Designing a minibinder for a Rhodobacterales peptidoglycan-binding domain-containing protein

Target sequence: MPPQIRHLAGLLRRPLLRSSVILLTFAALSACTPASAPDTGADAHSRPAAPPGAAPDSCWDRHVSPAIIETVTVQVLAEPEQRDAEGKLIRPAVFRTETRQDIVRPRTESWLQITCPVDMTPDFIASLQRALAVRGHYKGSVTGKLDRPTRQAILRYQQRHGLESHILSLDSARRLGLIAIPKS

Starting binder sequence: MKKEIKKLKKELDKSYDKMLDMIIDDKELDKKEMDKIAKKIYELMEELLKLGKDVDKEKLENILEDVYNFAKKYPAFTPFEKYYKKVKKLLKK

The predicted pose of the binder on its target:
Amino acid sequence: MPPQIRHLAGLLRRPLLRSSVILLTFAALSACTPASAPDTGADAHSRPAAPPGAAPDSCWDRHVSPAIIETVTVQVLAEPEQRDAEGKLIRPAVFRTETRQDIVRPRTESWLQITCPVDMTPDFIASLQRALAVRGHYKGSVTGKLDRPTRQAILRYQQRHGLESHILSLDSARRLGLIAIPKS
Amino acid sequence: MKKEIKKLKKELDKSYDKMLDMIIDDKELDKKEMDKIAKKIYELMEELLKLGKDVDKEKLENILEDVYNFAKKYPAFTPFEKYYKKVKKLLKK
């Protein structure tokens, strides 16, 4: 909620020194129809399956940290004060309340090394569910399915290790004893 | 009767699962809604700890830490540190 931060300091930047400023704002109006722009990421089918330099047999997924937004209310000037030629106040400034969404934390994506999908068998997932249940993270029956309760349990486990993700990391699978740790 | 404790545990689990679903659904997270669910979770933990010595303190401590880690991704000081400290103190009794 930033309305109390130096609200007046920005207004004192002497904007009155250029009466021609009014003319410049007129040309920008026609450029505001871009609904079709934007996303060079629209071609998701061309996204690489792994980060550059990944080992050929390694498997990867995207870890997404969702954006966090905040709806705030702000006071905006609706009508400026009006004064007559002698400086007498005719009408005070009128303010209205508007809502605005601020981004508190931006969305991010990063690479997460995972157990390869071919190895995510029903037996593997059943073992995952049992391992998470022993640790108090999973309360459902052992279904062998990567269902929502299982994803919740993965997130609970991984969040303790700094990974805010419901996608099982390879490191977590090793830590849970579901995959052998490589030795020489 | 321990029926009230059982009801509070169920409501706590439901509220915590709802918080996790906000992350799993991969949608923009509304800070007001995050604050609301986190506050409810802390209040339920407080009620449980005040009502009985029969609560699973290890489970409650795990939930406390998970909610705190989730909540501290906010950019500013939040009331969650105040709630966290209060519940943490009750857990140590």

The site on the target combines a helical face, where Arg148, Arg156 and Arg160 lie near hydrophobic Leu155, with an extended stretch from Val64 to Thr71. All structures and binding outcomes here are computed, not measured. Residues belong to the binder unless marked as the target's, and each mutant is made from the running best, initially the starting binder.

Problem: Asp13 forms a salt bridge with target Lys139, which Lys59 also approaches. Asp30 grazes target Ile69 and Thr71, and Phe70 grazes target Gln159 and Glu164. What follows from Asp13 to Arg, Asp30 to Trp, Lys59 to Asp and Phe70 to Arg?

Solution: Predicted binding is far weaker, with no reliable pose. Arginines may suit this positive surface poorly, but no single replacement can be blamed.

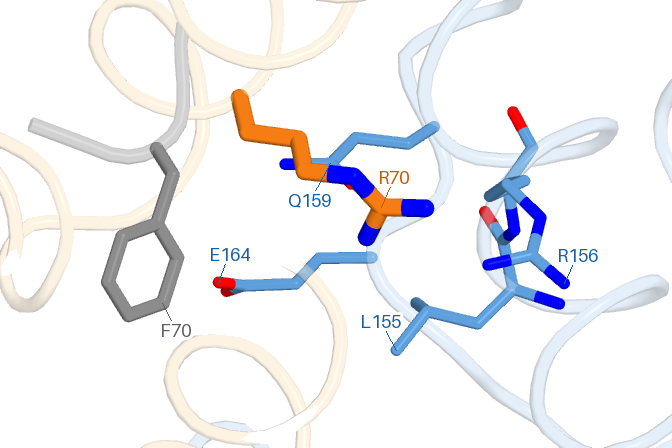
Phe70 to Arg on the earlier pose, near target Gln159 and Glu164, with the old side chain gray, the new orange and target residues blue. Each close-up shows one of several predicted models, with close polar atoms joined by dashes; the text goes by what most predictions agree on, which may be fewer bonds.

Problem: Asp13 pairs with target Lys139, Ile23 touches target Leu155 and Glu164, Lys73 meets target Arg105 and Glu164, and Pro75 rests on target Val104. What about Asp13 to Glu, Ile23 to Val, Lys73 to Arg and Pro75 to Gly?

Solution: Predicted affinity decreases, and the binder shifts. Arg73 keeps the salt bridge to target Glu164, but Val23 reaches only target Leu155, and Glu13 and Gly75 disengage. Lost packing may contribute.

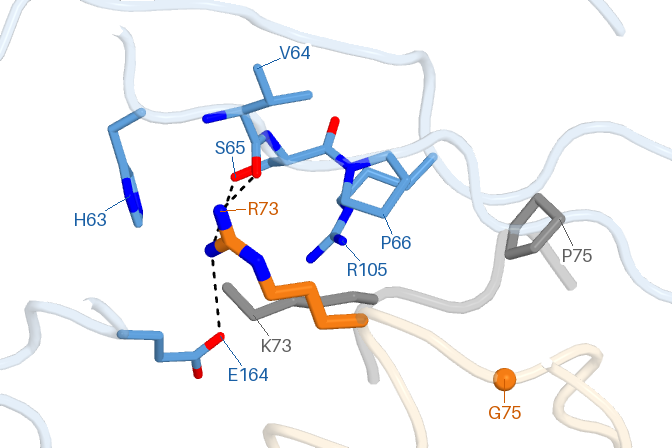
Lys73 to Arg and Pro75 to Gly on the new pose, near target Pro66, Arg105 and Glu164.

Problem: How does Asp13 to Gln fare alone, at the first helix's salt bridge with target Lys139?

Solution: It is predicted to diminish binding greatly, leaving the placement uncertain. The negative charge may help this version of the binder dock.

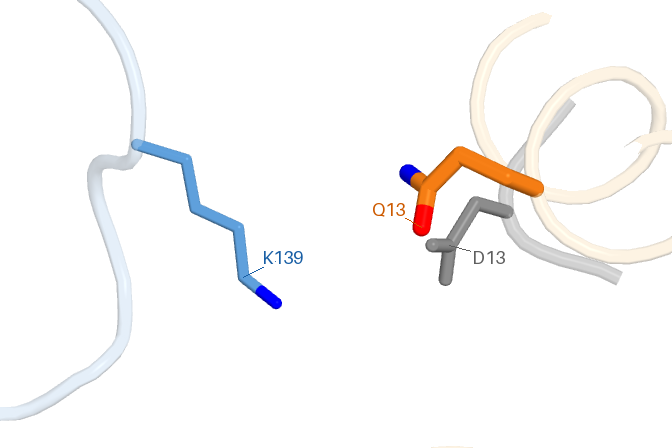
Asp13 to Gln beside target Lys139.

Problem: Loop residue Asp26 touches target Val64 and pairs with target Arg107. What does Asp26 to Pro do?

Solution: Predicted affinity decreases sharply, and no convincing complex emerges. Proline removes the charge and restricts the backbone, and either could matter.

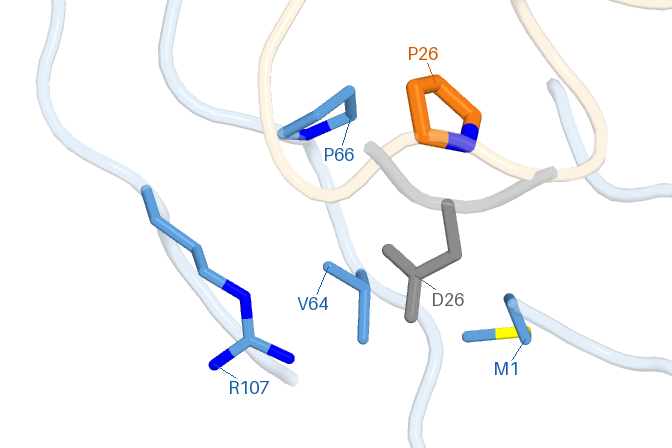
Asp26 to Pro near target Val64, Pro66 and Arg107.

Problem: Leu20, Ile23 and Ile24 cover the target helix around Leu155, while Leu29 makes backbone hydrogen bonds with target Ala67 and Ile69. What comes of Leu20 to Thr, Ile23 to Glu, Ile24 to Leu and Leu29 to Asp?

Solution: The set is predicted to be highly deleterious, with no dependable pose. Polar groups probably disrupt the hydrophobic contacts.

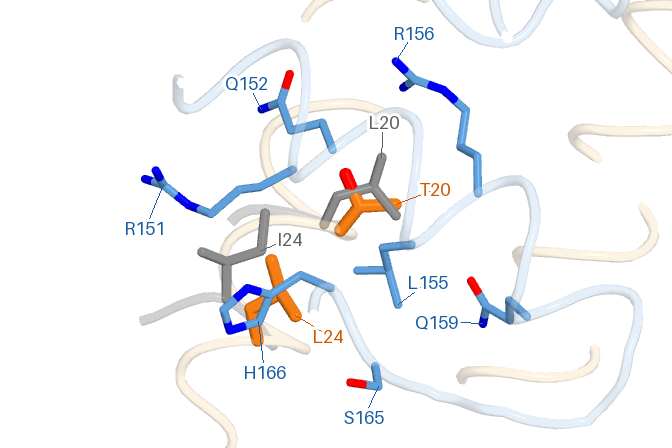
Ile24 to Leu and Leu20 to Thr on the earlier pose, near target Gln152, Leu155 and Arg156.

Problem: Loop residue Glu28 lies against target Ile69. What is the effect of Glu28 to Pro?

Solution: Predicted binding is stronger, and this becomes the running best. Pro28 keeps the contact and may stiffen the loop in a useful shape. Asp13 loses its salt bridge, so that pairing appears dispensable here.

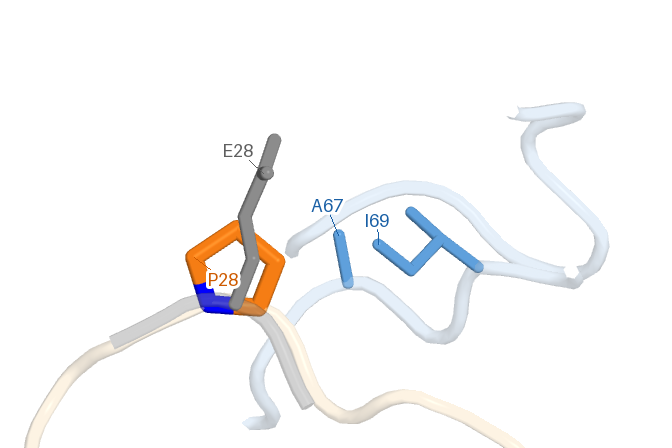
Glu28 to Pro beside target Ala67 and Ile69.

Problem: Leu20 touches target Gln152, Leu155 and Arg156, Pro28 and Leu29 line the target's extended stretch, and Val87 has no steady contact. How do Leu20 to Thr, Pro28 to Glu, Leu29 to Asp and Val87 to Leu fare?

Solution: They are expected to reduce affinity. Thr20 adds a hydrogen bond to target Arg156, but the binder moves and positions 28 and 29 let go, which probably outweighs it.

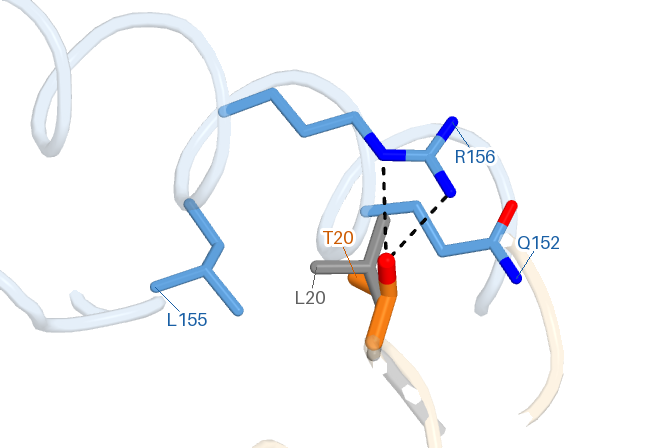
Leu20 to Thr on the new pose, near target Gln152, Leu155 and Arg156.

Problem: Besides its backbone bonds, Leu29 nestles against target Pro66. What happens with Leu29 to Ser?

Solution: Predicted binding is much weaker. The pose changes, and Ser29, Asp26, Pro28 and Asp30 all lose contacts. A hydrophobic side chain here seems to hold the backbone in position to pair.

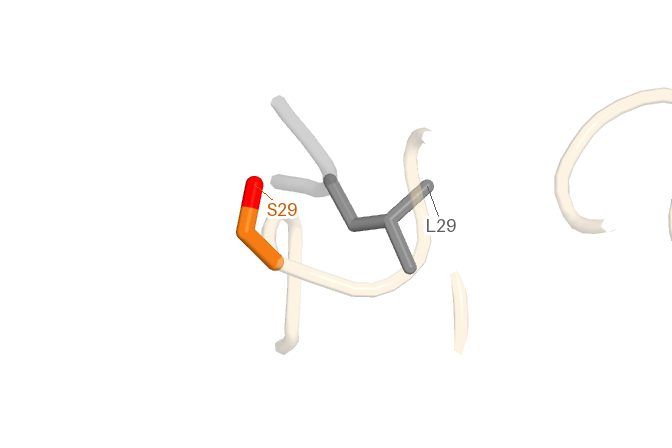
Leu29 to Ser on the new pose, with no target residue close enough to draw.

Problem: Asp25 pairs with target Arg148, Leu29 touches target Pro66, Asn62 hydrogen-bonds to target Arg160, and Lys73 now only brushes target Gly162 and Glu164. What about Asp25 to Gly, Leu29 to Ile, Asn62 to Arg and Lys73 to Arg?

Solution: This mutant is predicted to diminish binding. Ile29 preserves the contacts and Arg73 pairs with target Glu164. The likelier costs are the lost Asp25 salt bridge and repulsion between Arg62 and target Lys139.

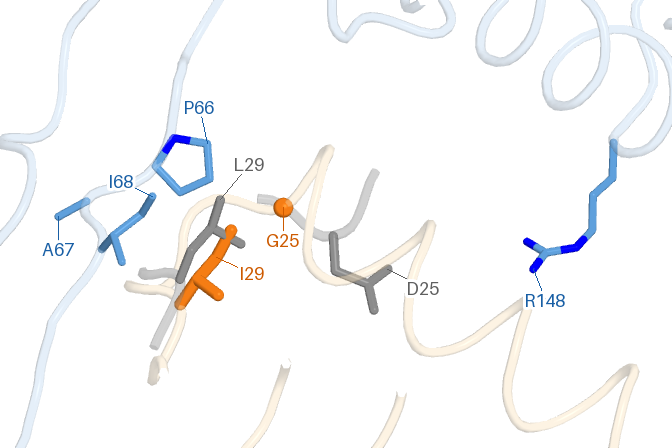
Leu29 to Ile and Asp25 to Gly near target Pro66, Ala67 and Arg148.

Problem: Tyr16, in the first helix, leans on target Arg156. What does Tyr16 to Arg do?

Solution: Predicted affinity increases, giving a new running best. Arg16 hydrogen-bonds to target Gln159, which may offset the like charge of nearby target Arg156.

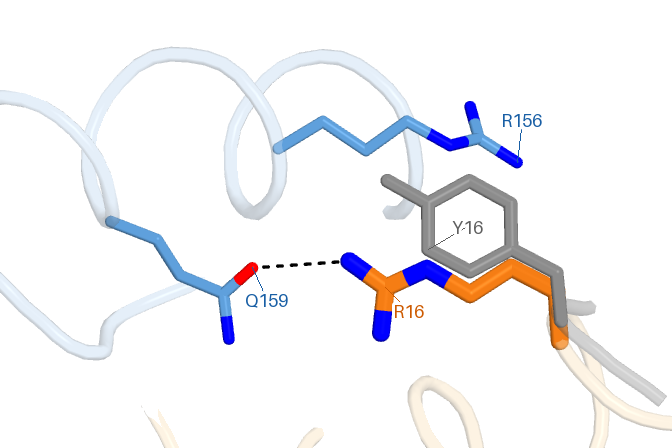
Tyr16 to Arg beside target Arg156 and Gln159.

Problem: Arg16 and Leu20 engage the target helix, Lys27 skims target Pro66 and Ala67, and Tyr74 touches target Ile68 and Arg105. What follows from Arg16 to Met, Leu20 to Ile, Lys27 to Met and Tyr74 to Phe?

Solution: They are expected to reduce affinity greatly, and the binder cannot be placed reliably. Methionine cannot reproduce arginine's hydrogen bond, but the cause remains unresolved.

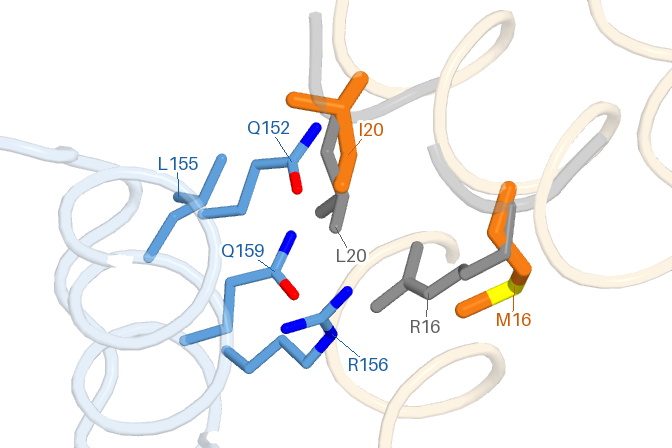
Leu20 to Ile and Arg16 to Met on the earlier pose, near target Leu155, Arg156 and Gln159.

Problem: Met45, in the second helix, has no lasting target contact. How does Met45 to Ile fare?

Solution: It is predicted to be about neutral and is not kept. Ile45 also stays off the interface, which probably explains why.

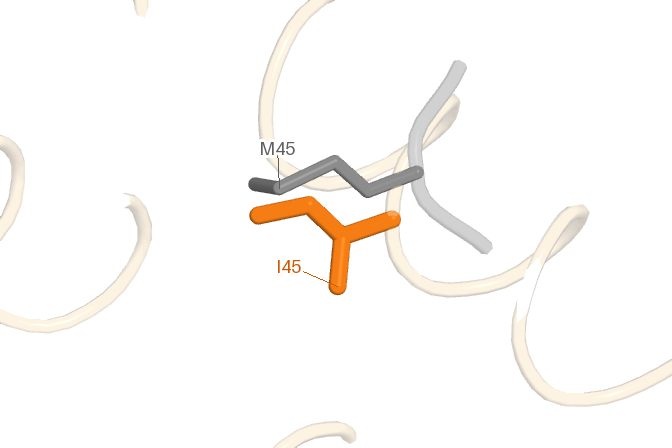
Met45 to Ile, with no target residue in drawing range.

Problem: Ile24 sits against target Arg151, Gln152, Leu155 and His166. What is the effect of Ile24 to Thr?

Solution: Predicted binding is weaker. Thr24 hydrogen-bonds to target His166 but leaves target Arg151 and Gln152, suggesting that hydrophobic bulk is worth more here.

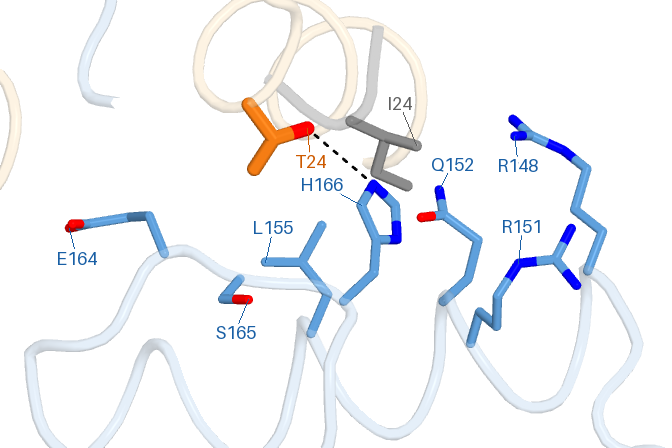
Ile24 to Thr among target Arg151, Gln152, Leu155 and His166.

Problem: Asp13 now lacks a steady partner, Leu29 touches target Pro66 and Ile68, Lys73 meets target Glu164, and Tyr74 rests on target Ile68 and Arg105. What comes of Asp13 to Glu, Leu29 to Ile, Lys73 to Asn and Tyr74 to Asn?

Solution: Together they are predicted to boost binding, and all join the running best. Glu13 grazes target Lys139, and Ile29 retains the backbone pairing. Asn73 hydrogen-bonds to the backbone of target Gln159, and Asn74 to target Arg105 and Glu164. These bonds may help, though no replacement is tested alone.

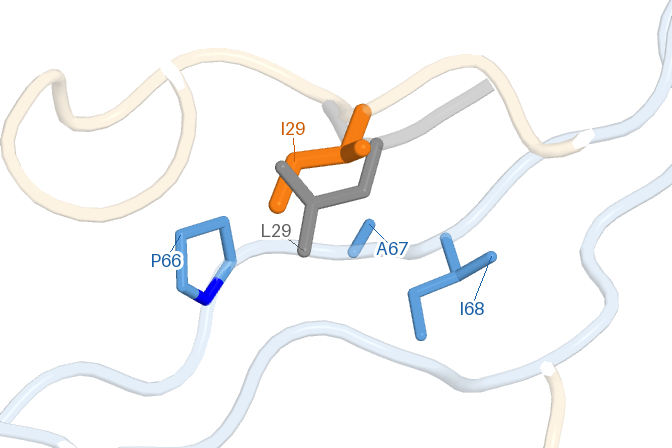
Leu29 to Ile beside target Pro66, Ala67 and Ile68.

Problem: Asp21, in the first helix, forms a salt bridge with target Arg148 and a hydrogen bond with target Gln152. What happens with Asp21 to Ile?

Solution: It is predicted to be strongly deleterious, with no trustworthy pose, probably because isoleucine's side chain can make neither bond.

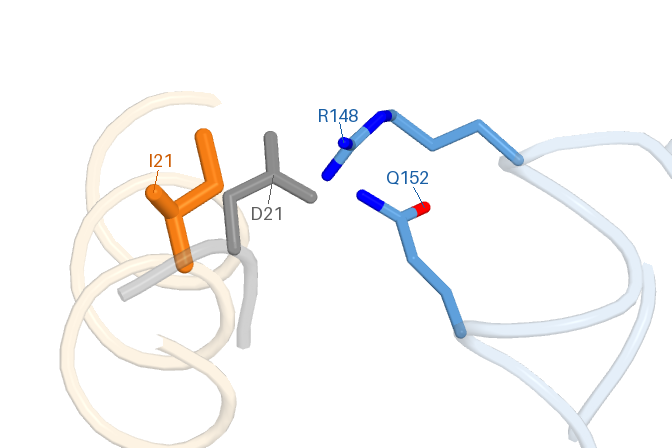
Asp21 to Ile on the earlier pose, near target Arg148 and Gln152.

The overall best carries Asp13 to Glu, Tyr16 to Arg, Glu28 to Pro, Leu29 to Ile, Lys73 to Asn and Tyr74 to Asn. Its predicted binding is far stronger than the starting binder's, and its interface is modeled with confidence.

Final sequence: MKKEIKKLKKELEKSRDKMLDMIIDDKPIDKKEMDKIAKKIYELMEELLKLGKDVDKEKLENILEDVYNFAKNNPAFTPFEKYYKKVKKLLKK

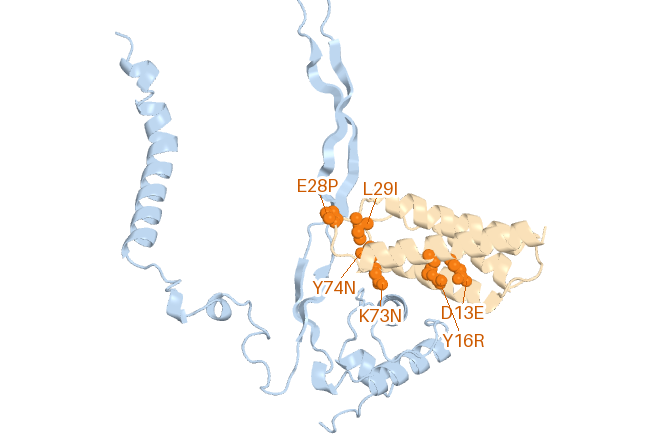
The final complex, with the target pale blue, the binder pale orange and changed side chains as orange spheres.

Against the target's helical face, the predictions favor hydrophobic side chains at binder positions 20, 23 and 24, with aspartates at 21, 25, 26 and 66 meeting target arginines. Along the extended stretch, they favor Pro28 and leucine or isoleucine at 29, supporting backbone pairing with target Ala67 and Ile69. They also favor Arg16, although its hydrogen bond is absent from the final model, and, within a group of replacements, hydrogen-bonding asparagines at 73 and 74. They argue against small polar side chains at 24 or 29, and against trading Asp21 or Asp26 for nonpolar residues.